# Fitting a minibinder to KdgR, side chain by side chain

The surface this binder covers on KdgR, a transcriptional regulator from Wohlfahrtiimonas chitiniclastica, includes an exposed strand edge, a loop containing proline and glycine, and a helical stretch bearing two aromatic side chains.

Target sequence: MHQTYSIFNDDVDAVLQNLCDVTGESAGIVVADYTETICIKMVESEQALRCSFLPGRVNQLTLGASGKTLLAFKEAAIGNAIIEHAYPKDCPEKETLITDLARIRAQGYGRTMGEIDPGVLGISAPIFRHQSAIAVVTLMAPYFRGSAHETQWIEAILEASAAITALIGHDQ

Starting binder, 65 residues: MRLPLYLPNEKNGGGPAFVVDGEDELEETIEFLEDYYEEEAPGDEELLATIRFFRRSLRRIRRRR

Predicted starting complex, target first:
């Protein structure tokens, strides 16, 4: 299902590159494929130690900044079905996920620290089409570089997601 | 040019999220973070977990030789 991804063109690449340039950290576009995440575009930081959206890496929608932000902005019935599939019984992990998704919906972005990989800070913002998030733009960084810059990084990624949302809303 | 090292994450079953430009760079990073932990951030459990992950990764890389 890469047909919807053709709308992520060279203008979108420029937005990702700018996000990487202003933050110094790796940025990518991540989509949902069924219950999992796939990175379809990335710009990797040039720093000697960096994070990467490596090809072939698959994560569940219930984990991480990318997955949870995608899940938070899915149509409610679809999102609930994914939650119930992952957690058919009540448990603390299910309650935490539900709380996290509500926070992401309220603030407009997701943020995680060490949730999938130790020491990785993830910040994601939704890219919308027809009031539904079809993708997220995600920044991944070693958390020890990010703690002093998170406000600036959140602002940068929200600007990037808005720019990409506007770009994919035009015929190009 | 140094080849990138991809640091595996055994606990999550996924591929690595960290990339580093060579074994020497990884070792230098570990030493910097250990010093920082002792001097500036004692008790930071996330930092300690990161340092331990990098140390395990470095040991694995060296065993392939």
């Amino acid at each position: 299902m890469h047909q919807t991804y053709s709308i992520f063109n060279d203008d979108v690449d420029a937005v990702l590159q700018n996000l990487c340039d202003v933050t110094g950290e790796s940025a990518g576009i991540v989509v949902a494929d069924y219950t999992e995440t796939i990175c379809i575009k990335m710009v990797e930081s040039e720093q000697a130690l960096r994070c990467s959206f490596l090809p072939g890496r698959v994560n569940q929608l219930t984990l991480g900044a990318s997955g949870k932000t995608l899940l938070a902005f899915k149509e409610a019935a679809i999102g609930n079905a994914i939650i119930e599939h992952a957690y058919p019984k009540d448990c603390p992990e299910k309650e935490t996920l539900i709380t996290d998704l509500a926070r992401i919906r309220a603030q407009g972005y997701g943020r995680t620290m060490g949730e999938i990989d130790p020491g990785v800070l993830g910040i994601s913002a939704p890219i919308f089409r027809h009031q539904s998030a079809i993708a997220v733009v995600t920044l991944m960084a070693p958390y020890f570089r990010g703690s002093a810059h998170e406000t600036q990084w959140i602002e940068a990624i929200l600007e990037a997601s808005a720019a990409i949302t506007a770009l994919i809303g035009h015929d190009q | 040019m140094r080849l990138p090292l991809y640091l595996p994450n055994e606990k999550n079953g996924g591929g690595p999220a960290f990339v580093v430009d060579g074994e020497d760079e990884l070792e230098e990073t570990i030493e910097f973070l250990e010093d920082y932990y002792e001097e500036e951030a004692p008790g930071d459990e996330e930092l300690l977990a990161t340092i331990r992950f990098f140390r395990r990764s470095l040991r694995r890389i060296r065993r392939r030789r």

All structures and outcomes here are computed predictions that no experiment has checked. Each step applies substitutions to the parent, the best binder so far. Substituted residues belong to the binder, and the partners they touch belong to the target.

## Step 1: Glu46Gln + Phe54Val

Glu46, in the binder's second helix, touches target Met113 and Tyr143 and hydrogen-bonds to the Gly119 backbone. Phe54 rests on target Leu49. The variant's predicted grip is far looser than before. No reliable pose emerges, so the cause is unclear.

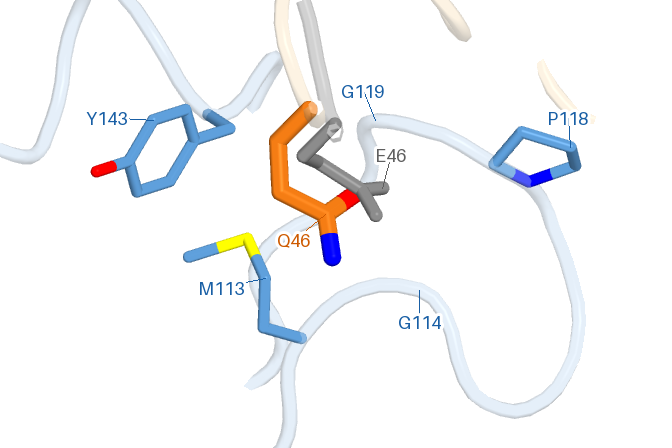
Glu46Gln near target Met113, Gly119 and Tyr143, with the old side chain gray, the new one orange and target residues blue. Throughout, dashed lines are the polar contacts of just the one model drawn; the description keeps to bonds found in a majority of the models.

## Step 2: Phe18Tyr + Tyr36Arg

Phe18, on the second strand, sits among target Cys51, Gly119, Val120 and Pro142. Tyr36, in the first helix, has no lasting partner. Interaction is predicted to be favoured, and this becomes the parent.

Tyr18 hydrogen-bonds to the backbone of Pro118, Gly119 and Val120, and Arg36 to that of Phe144. Either may help by satisfying exposed backbone groups.

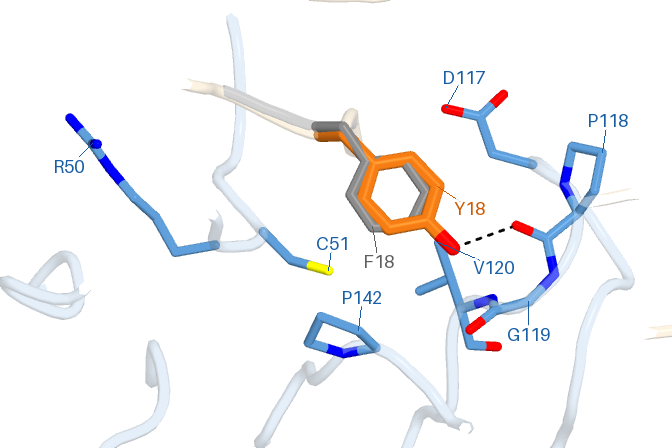
Phe18Tyr among target Cys51, Pro118, Gly119, Val120 and Pro142.

## Step 3: Asp21Glu + Thr29Trp

Asp21 pairs with the target's Ala48 backbone and forms a salt bridge with Arg50. Thr29, in the first helix, only grazes Leu49 and Phe144. Relative to the parent, this variant is predicted to bind better, and it is carried forward.

Glu21 keeps the same contacts, while Trp29 settles against both hydrophobic residues, probably filling space that threonine leaves empty.

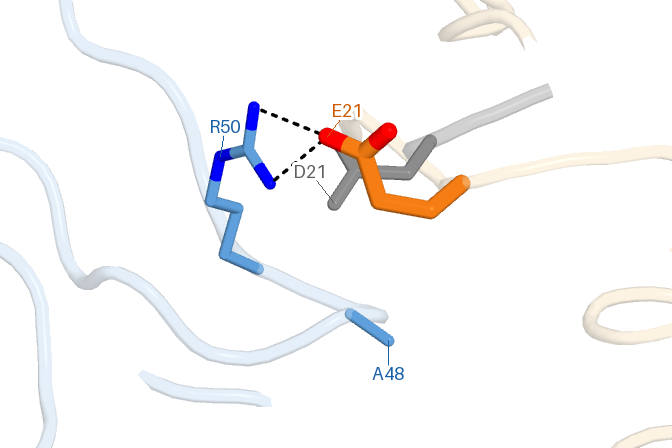
Asp21Glu beside target Ala48 and Arg50.

## Step 4: Val19Asn + Glu21Ile + Glu25Lys

Val19 pairs backbone to backbone with target Arg50, Glu21 meets that arginine's charge, and Glu25 touches Ala48. The modelled grip is much looser.

Backbone pairing survives and Asn19 hydrogen-bonds to target Glu44, but the salt bridge goes and Lys25 leaves Ala48. Losing negative charge near Arg50 may be costly.

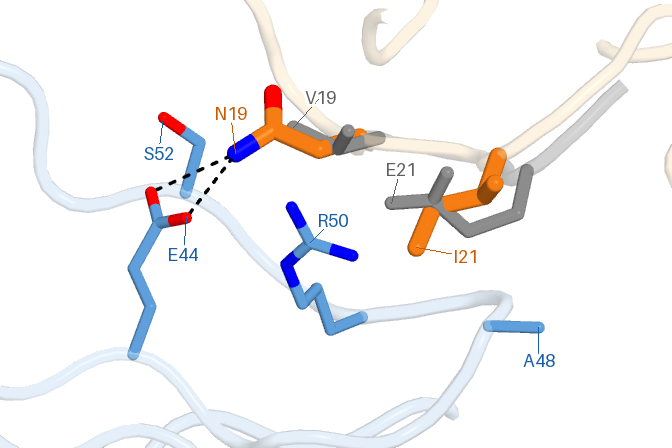
Val19Asn and Glu21Ile with target Glu44, Ala48 and Arg50.

## Step 5: Ala17Asn + Glu21Trp

Ala17 pairs with the target's Ser52 backbone and touches Asp117, while Glu21 bridges to Arg50. Interaction is expected to be strongly disfavoured.

Asn17 adds hydrogen bonds to Asp117 and reaches Met140, yet these apparently cannot offset another loss of the salt bridge.

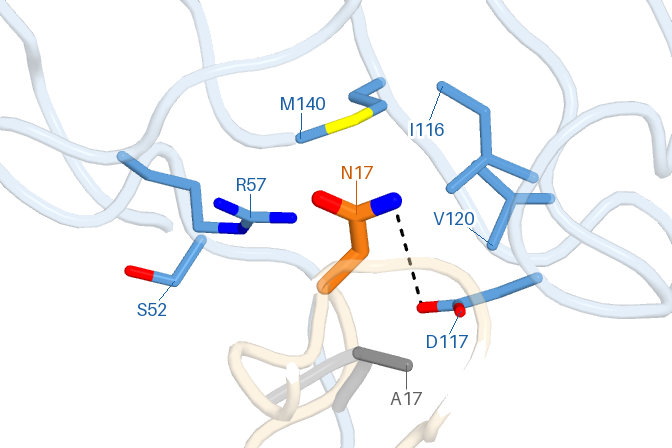
Ala17Asn near target Ser52, Asp117 and Met140.

## Step 6: Val19Asp + Leu33Ile + Arg36Met

Val19 lies against target Arg50, and Leu33 and Arg36 both engage Phe144. Relative to the parent, predicted binding is worse.

Ile33 and Met36 touch Phe144, but the hydrogen bond to its backbone disappears. Asp19 also sits close to target Glu44, where like charges may repel.

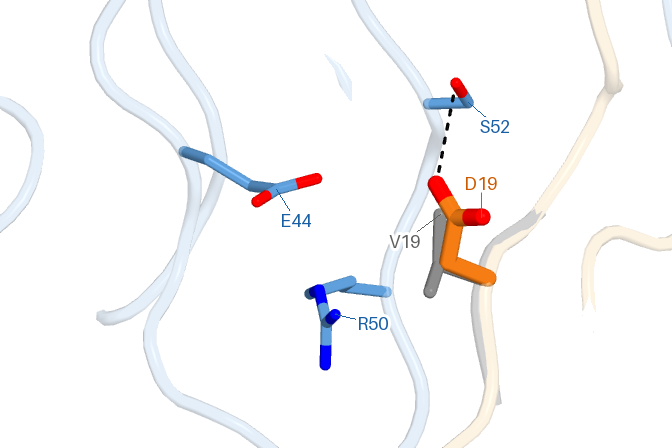
Val19Asp beside target Glu44, Arg50 and Ser52.

## Step 7: Glu21Met + Glu25Asp + Leu47Ala

Both glutamates touch target Ala48, Glu21 also holds Arg50, and Leu47 leans on Tyr143. The computed grip is far looser, with no dependable pose. Methionine cannot form a salt bridge and alanine offers little packing surface, so both are suspects.

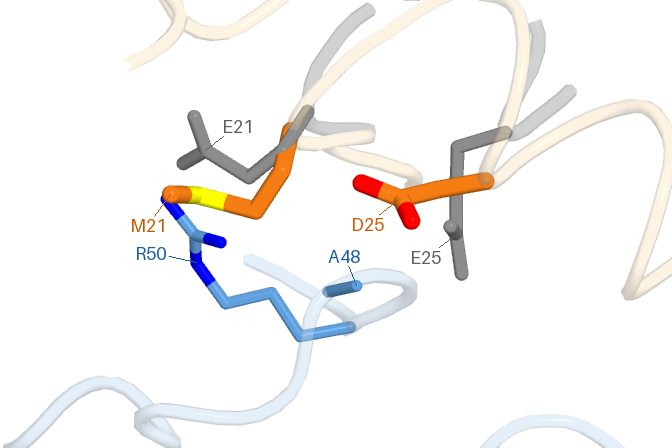
Glu21Met and Glu25Asp near target Ala48 and Arg50.

## Step 8: Tyr18Ala + Arg36Lys

Tyr18 nestles among target Leu49, Cys51, Val120 and Pro142, and Arg36 bonds to the Phe144 backbone. Interaction is predicted to be heavily disfavoured. The binder cannot be placed confidently, plausibly because removing the ring empties that pocket.

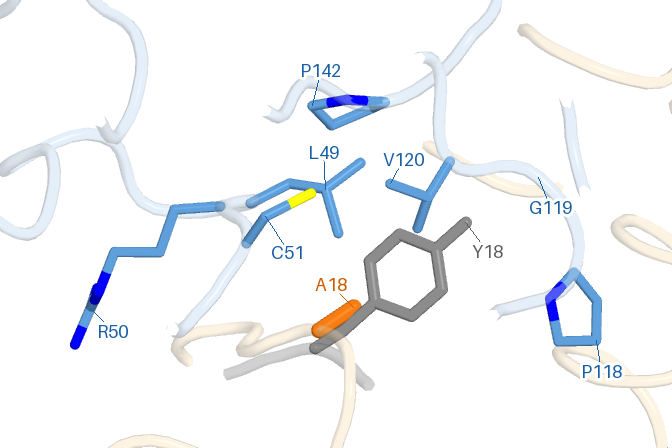
Tyr18Ala among target Leu49, Cys51, Val120 and Pro142.

## Step 9: Asn9Ser + Tyr18Trp + Arg36Tyr

Asn9 hydrogen-bonds to target Ile116 and Asp117, Tyr18 fills the pocket, and Arg36 reaches Phe144. The variant is expected to bind about as well as the parent, which stays.

Trp18 fits the pocket, bonds to Pro118 and extends to Phe144. Ser9 keeps only Asp117, and Tyr36 disengages. Gains and losses may cancel.

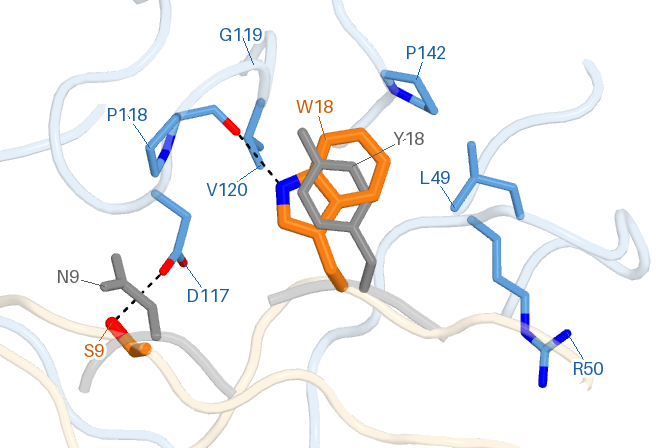
Tyr18Trp and Asn9Ser with target Asp117, Pro118, Val120 and Pro142.

## Step 10: Asn12Gln + Gly15Ser + Ala17Ser

In this binder loop, Asn12 touches target Val58 and Ile116, while Gly15 and Ala17 pair with the Gly56 and Ser52 backbones. The predicted grip is essentially no tighter or looser, and the parent stays.

Gln12 lets go, Ser15 meets Arg57, and Ser17 hydrogen-bonds to Asp117, suggesting a loop that can trade contacts.

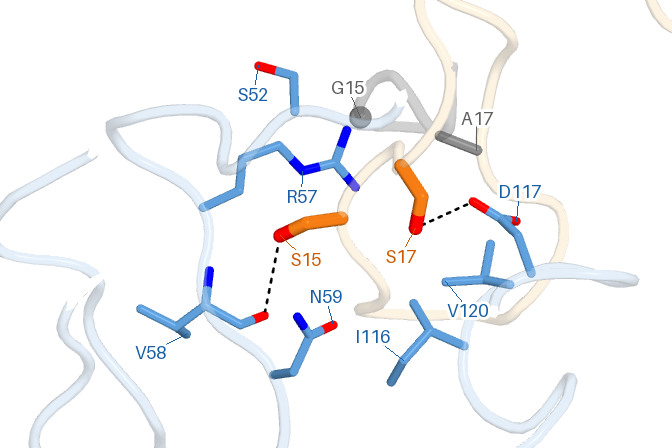
Ala17Ser and Gly15Ser near target Ser52, Arg57 and Asp117.

## Step 11: Asn12Gln + Glu46Arg

Asn12 contacts target Val58 and Ile116, and Glu46 lies against Met113, Gly119 and Tyr143. Modelled interaction is strongly disfavoured.

Gln12 still touches Ile116, but Arg46 merely brushes Met113. Since Gln12 is tolerated in step 10, the charge reversal is the likelier cause.

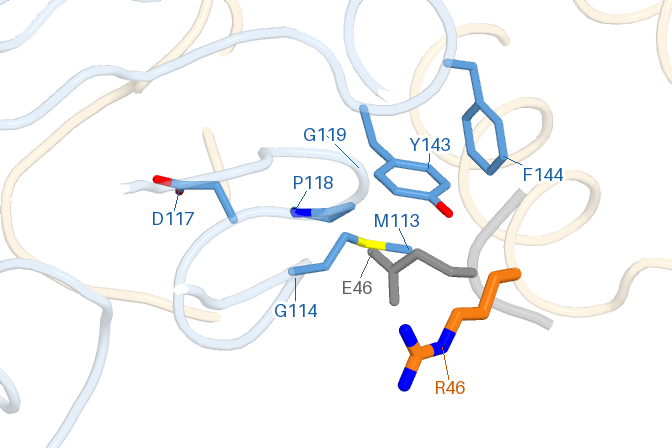
Glu46Arg near target Met113, Gly119 and Tyr143.

## Step 12: Tyr6Phe + Leu33Ala + Leu47Asp

These residues rest on target Leu54, Phe144 and Tyr143, respectively. Relative to the parent, the variant is predicted to bind far worse.

Each keeps its partner, but hydrogen bonds from binder position 47 to Tyr143 and from Glu46 to Gly119 vanish. Small or charged side chains probably cover the target's aromatic rings less well than leucines.

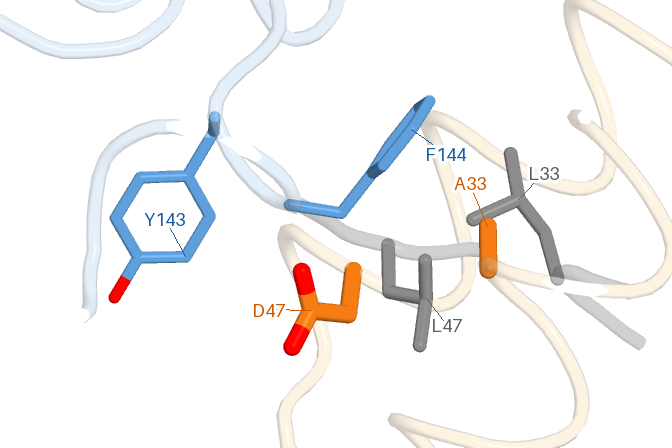
Leu47Asp and Leu33Ala beside target Tyr143 and Phe144.

## Step 13: Gly15Ile + Glu21Asp + Glu25Ile

Gly15 pairs with target Gly56, Glu21 bridges to Arg50, and Glu25 touches Ala48. The predicted grip is tighter, making this the parent.

Asp21 preserves the salt bridge, Ile25 lies on Ala48, and Ile15 skims Arg57 and Asp117. A nonpolar neighbour may suit Ala48, though no substitution is tested alone.

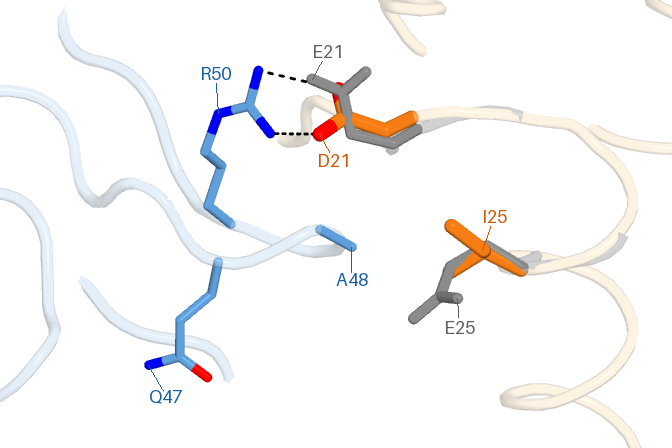
Glu21Asp and Glu25Ile with target Gln47, Ala48 and Arg50.

## Step 14: Thr50Leu + Arg52Glu

Thr50, in the second helix, hydrogen-bonds to the target's Gly119 backbone and touches Phe144. Arg52 has no stable partner. Interaction is expected to be disfavoured.

Glu52 stays unengaged. Leu50 packs more widely but loses the hydrogen bond, and binder Arg36 and Asp44 lose theirs too, perhaps displaced by its bulk.

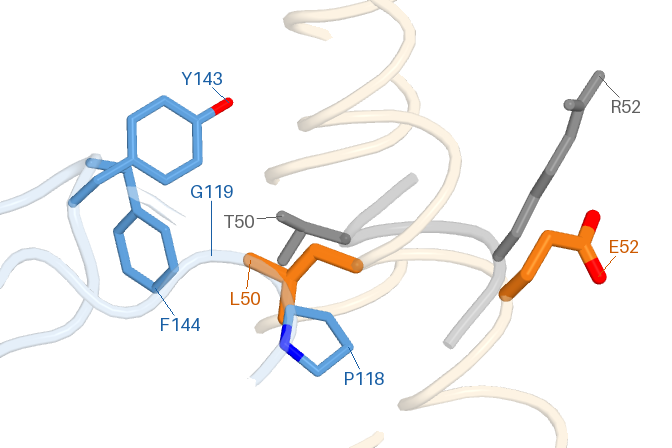
Thr50Leu and Arg52Glu with target Gly119, Tyr143 and Phe144.

## Step 15: Ala17Leu + Asp21Leu + Asp44Tyr

Ala17 pairs with target Ser52, Asp21 holds Ala48 and Arg50, and Asp44 hydrogen-bonds to Tyr143. Computed binding is far worse than the parent's. Without a trustworthy pose, removal of the acid at position 21 is only one possible explanation.

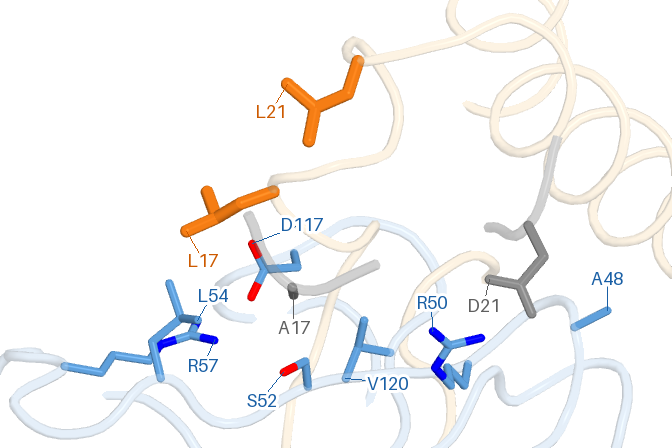
Ala17Leu and Asp21Leu, laid onto the parent's pose, near target Arg50, Ser52 and Asp117.

## Step 16: Tyr18Phe + Trp29Ile

Tyr18 bonds to the target backbone at Pro118 and Gly119, and Trp29 spans Leu49 and Phe144. The modelled grip is much looser.

Phe18 occupies the pocket without those hydrogen bonds, and Ile29 reaches only Leu49. Both the missing hydroxyl and the missing indole could contribute.

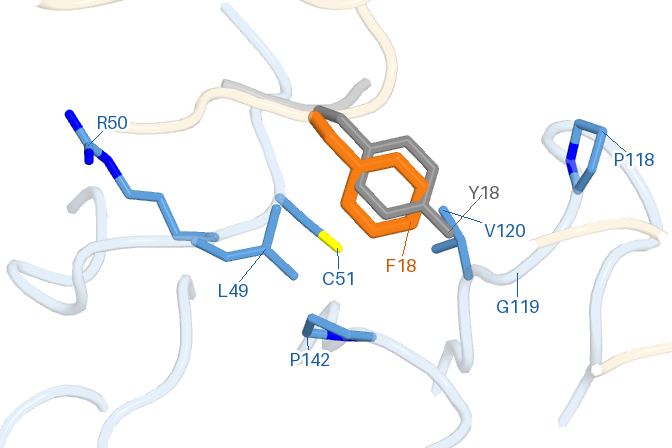
Tyr18Phe among target Cys51, Pro118, Gly119 and Val120.

## Step 17: Leu7Arg + Asn9Glu + Glu46Ala

Leu7 has no persistent contact, Asn9 bonds to target Ile116 and Asp117, and Glu46 meets Met113, Gly119 and Tyr143. Predicted interaction is disfavoured.

Arg7 gains a salt bridge to Asp117 but approaches the target's positive Arg57. Glu9 detaches and Ala46 retains only Met113, losses that seem to outweigh the new bridge.

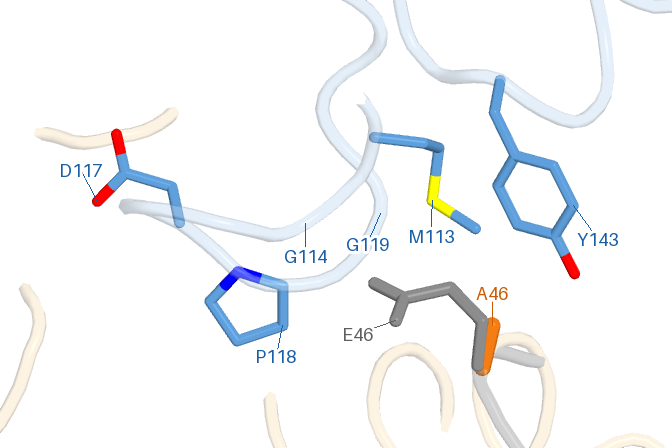
Glu46Ala near target Met113, Gly119 and Tyr143.

## Step 18: Trp29Ala + Glu46Ile

Trp29 covers target Leu49 and Phe144, while Glu46 bonds to the Gly119 backbone. Relative to the parent, this variant is expected to bind worse.

Ala29 hardly reaches Leu49. Ile46 touches Met113 and Tyr143 but loses Gly119, so either substitution could be responsible.

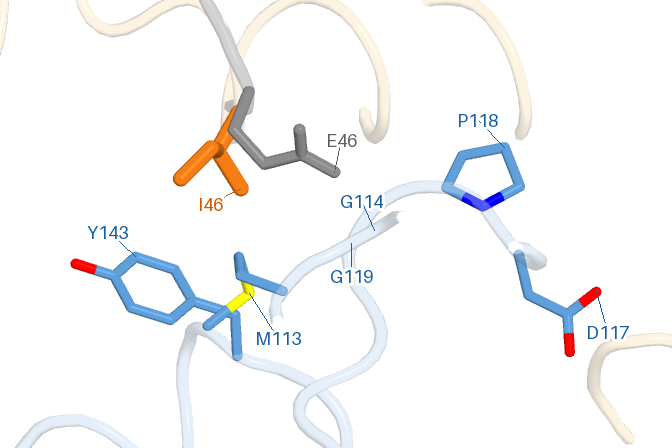
Glu46Ile near target Met113, Gly119 and Tyr143.

## What KdgR wants from a binder

The best design comes from step 13 and is predicted to bind far better than the start, with a confidently modelled interface. It carries Gly15Ile + Phe18Tyr + Glu25Ile + Thr29Trp + Tyr36Arg, with position 21 back at aspartate.

Final sequence: MRLPLYLPNEKNGGIPAYVVDGEDILEEWIEFLEDRYEEEAPGDEELLATIRFFRRSLRRIRRRR

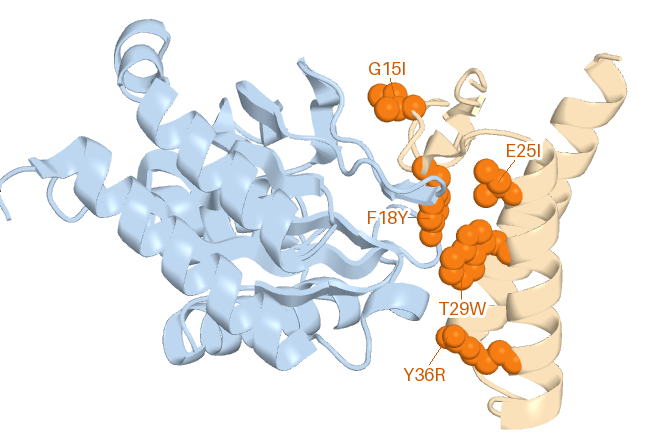
The final complex, with the target pale blue, the binder pale orange and side chains that differ from the start as orange spheres.

The predictions favour a binder whose positions 17, 19 and 21 pair with the target backbone at Ser52, Arg50 and Ala48. Position 18 suits an aromatic ring that can also hydrogen-bond to the loop around target Pro118: tyrosine, or possibly tryptophan. Position 21 suits aspartate or glutamate facing Arg50. Every variant lacking that acid fares far worse, although each carries other substitutions too.

On the helices, the favoured designs cover target Ala48, Leu49, Tyr143 and Phe144 with hydrophobic Ile25, Trp29, Leu33 and Leu47. They also offer hydrogen bonds to the target backbone, from Glu46 and Thr50 to Gly119 and from Arg36 to Phe144. The binder loop around positions 12 and 15 looks more forgiving.

The predictions argue against shrinking the side chains at 18, 29, 33 or 47, replacing Glu46, putting a bulky nonpolar residue at 50, or placing an acid at 19 beside target Glu44.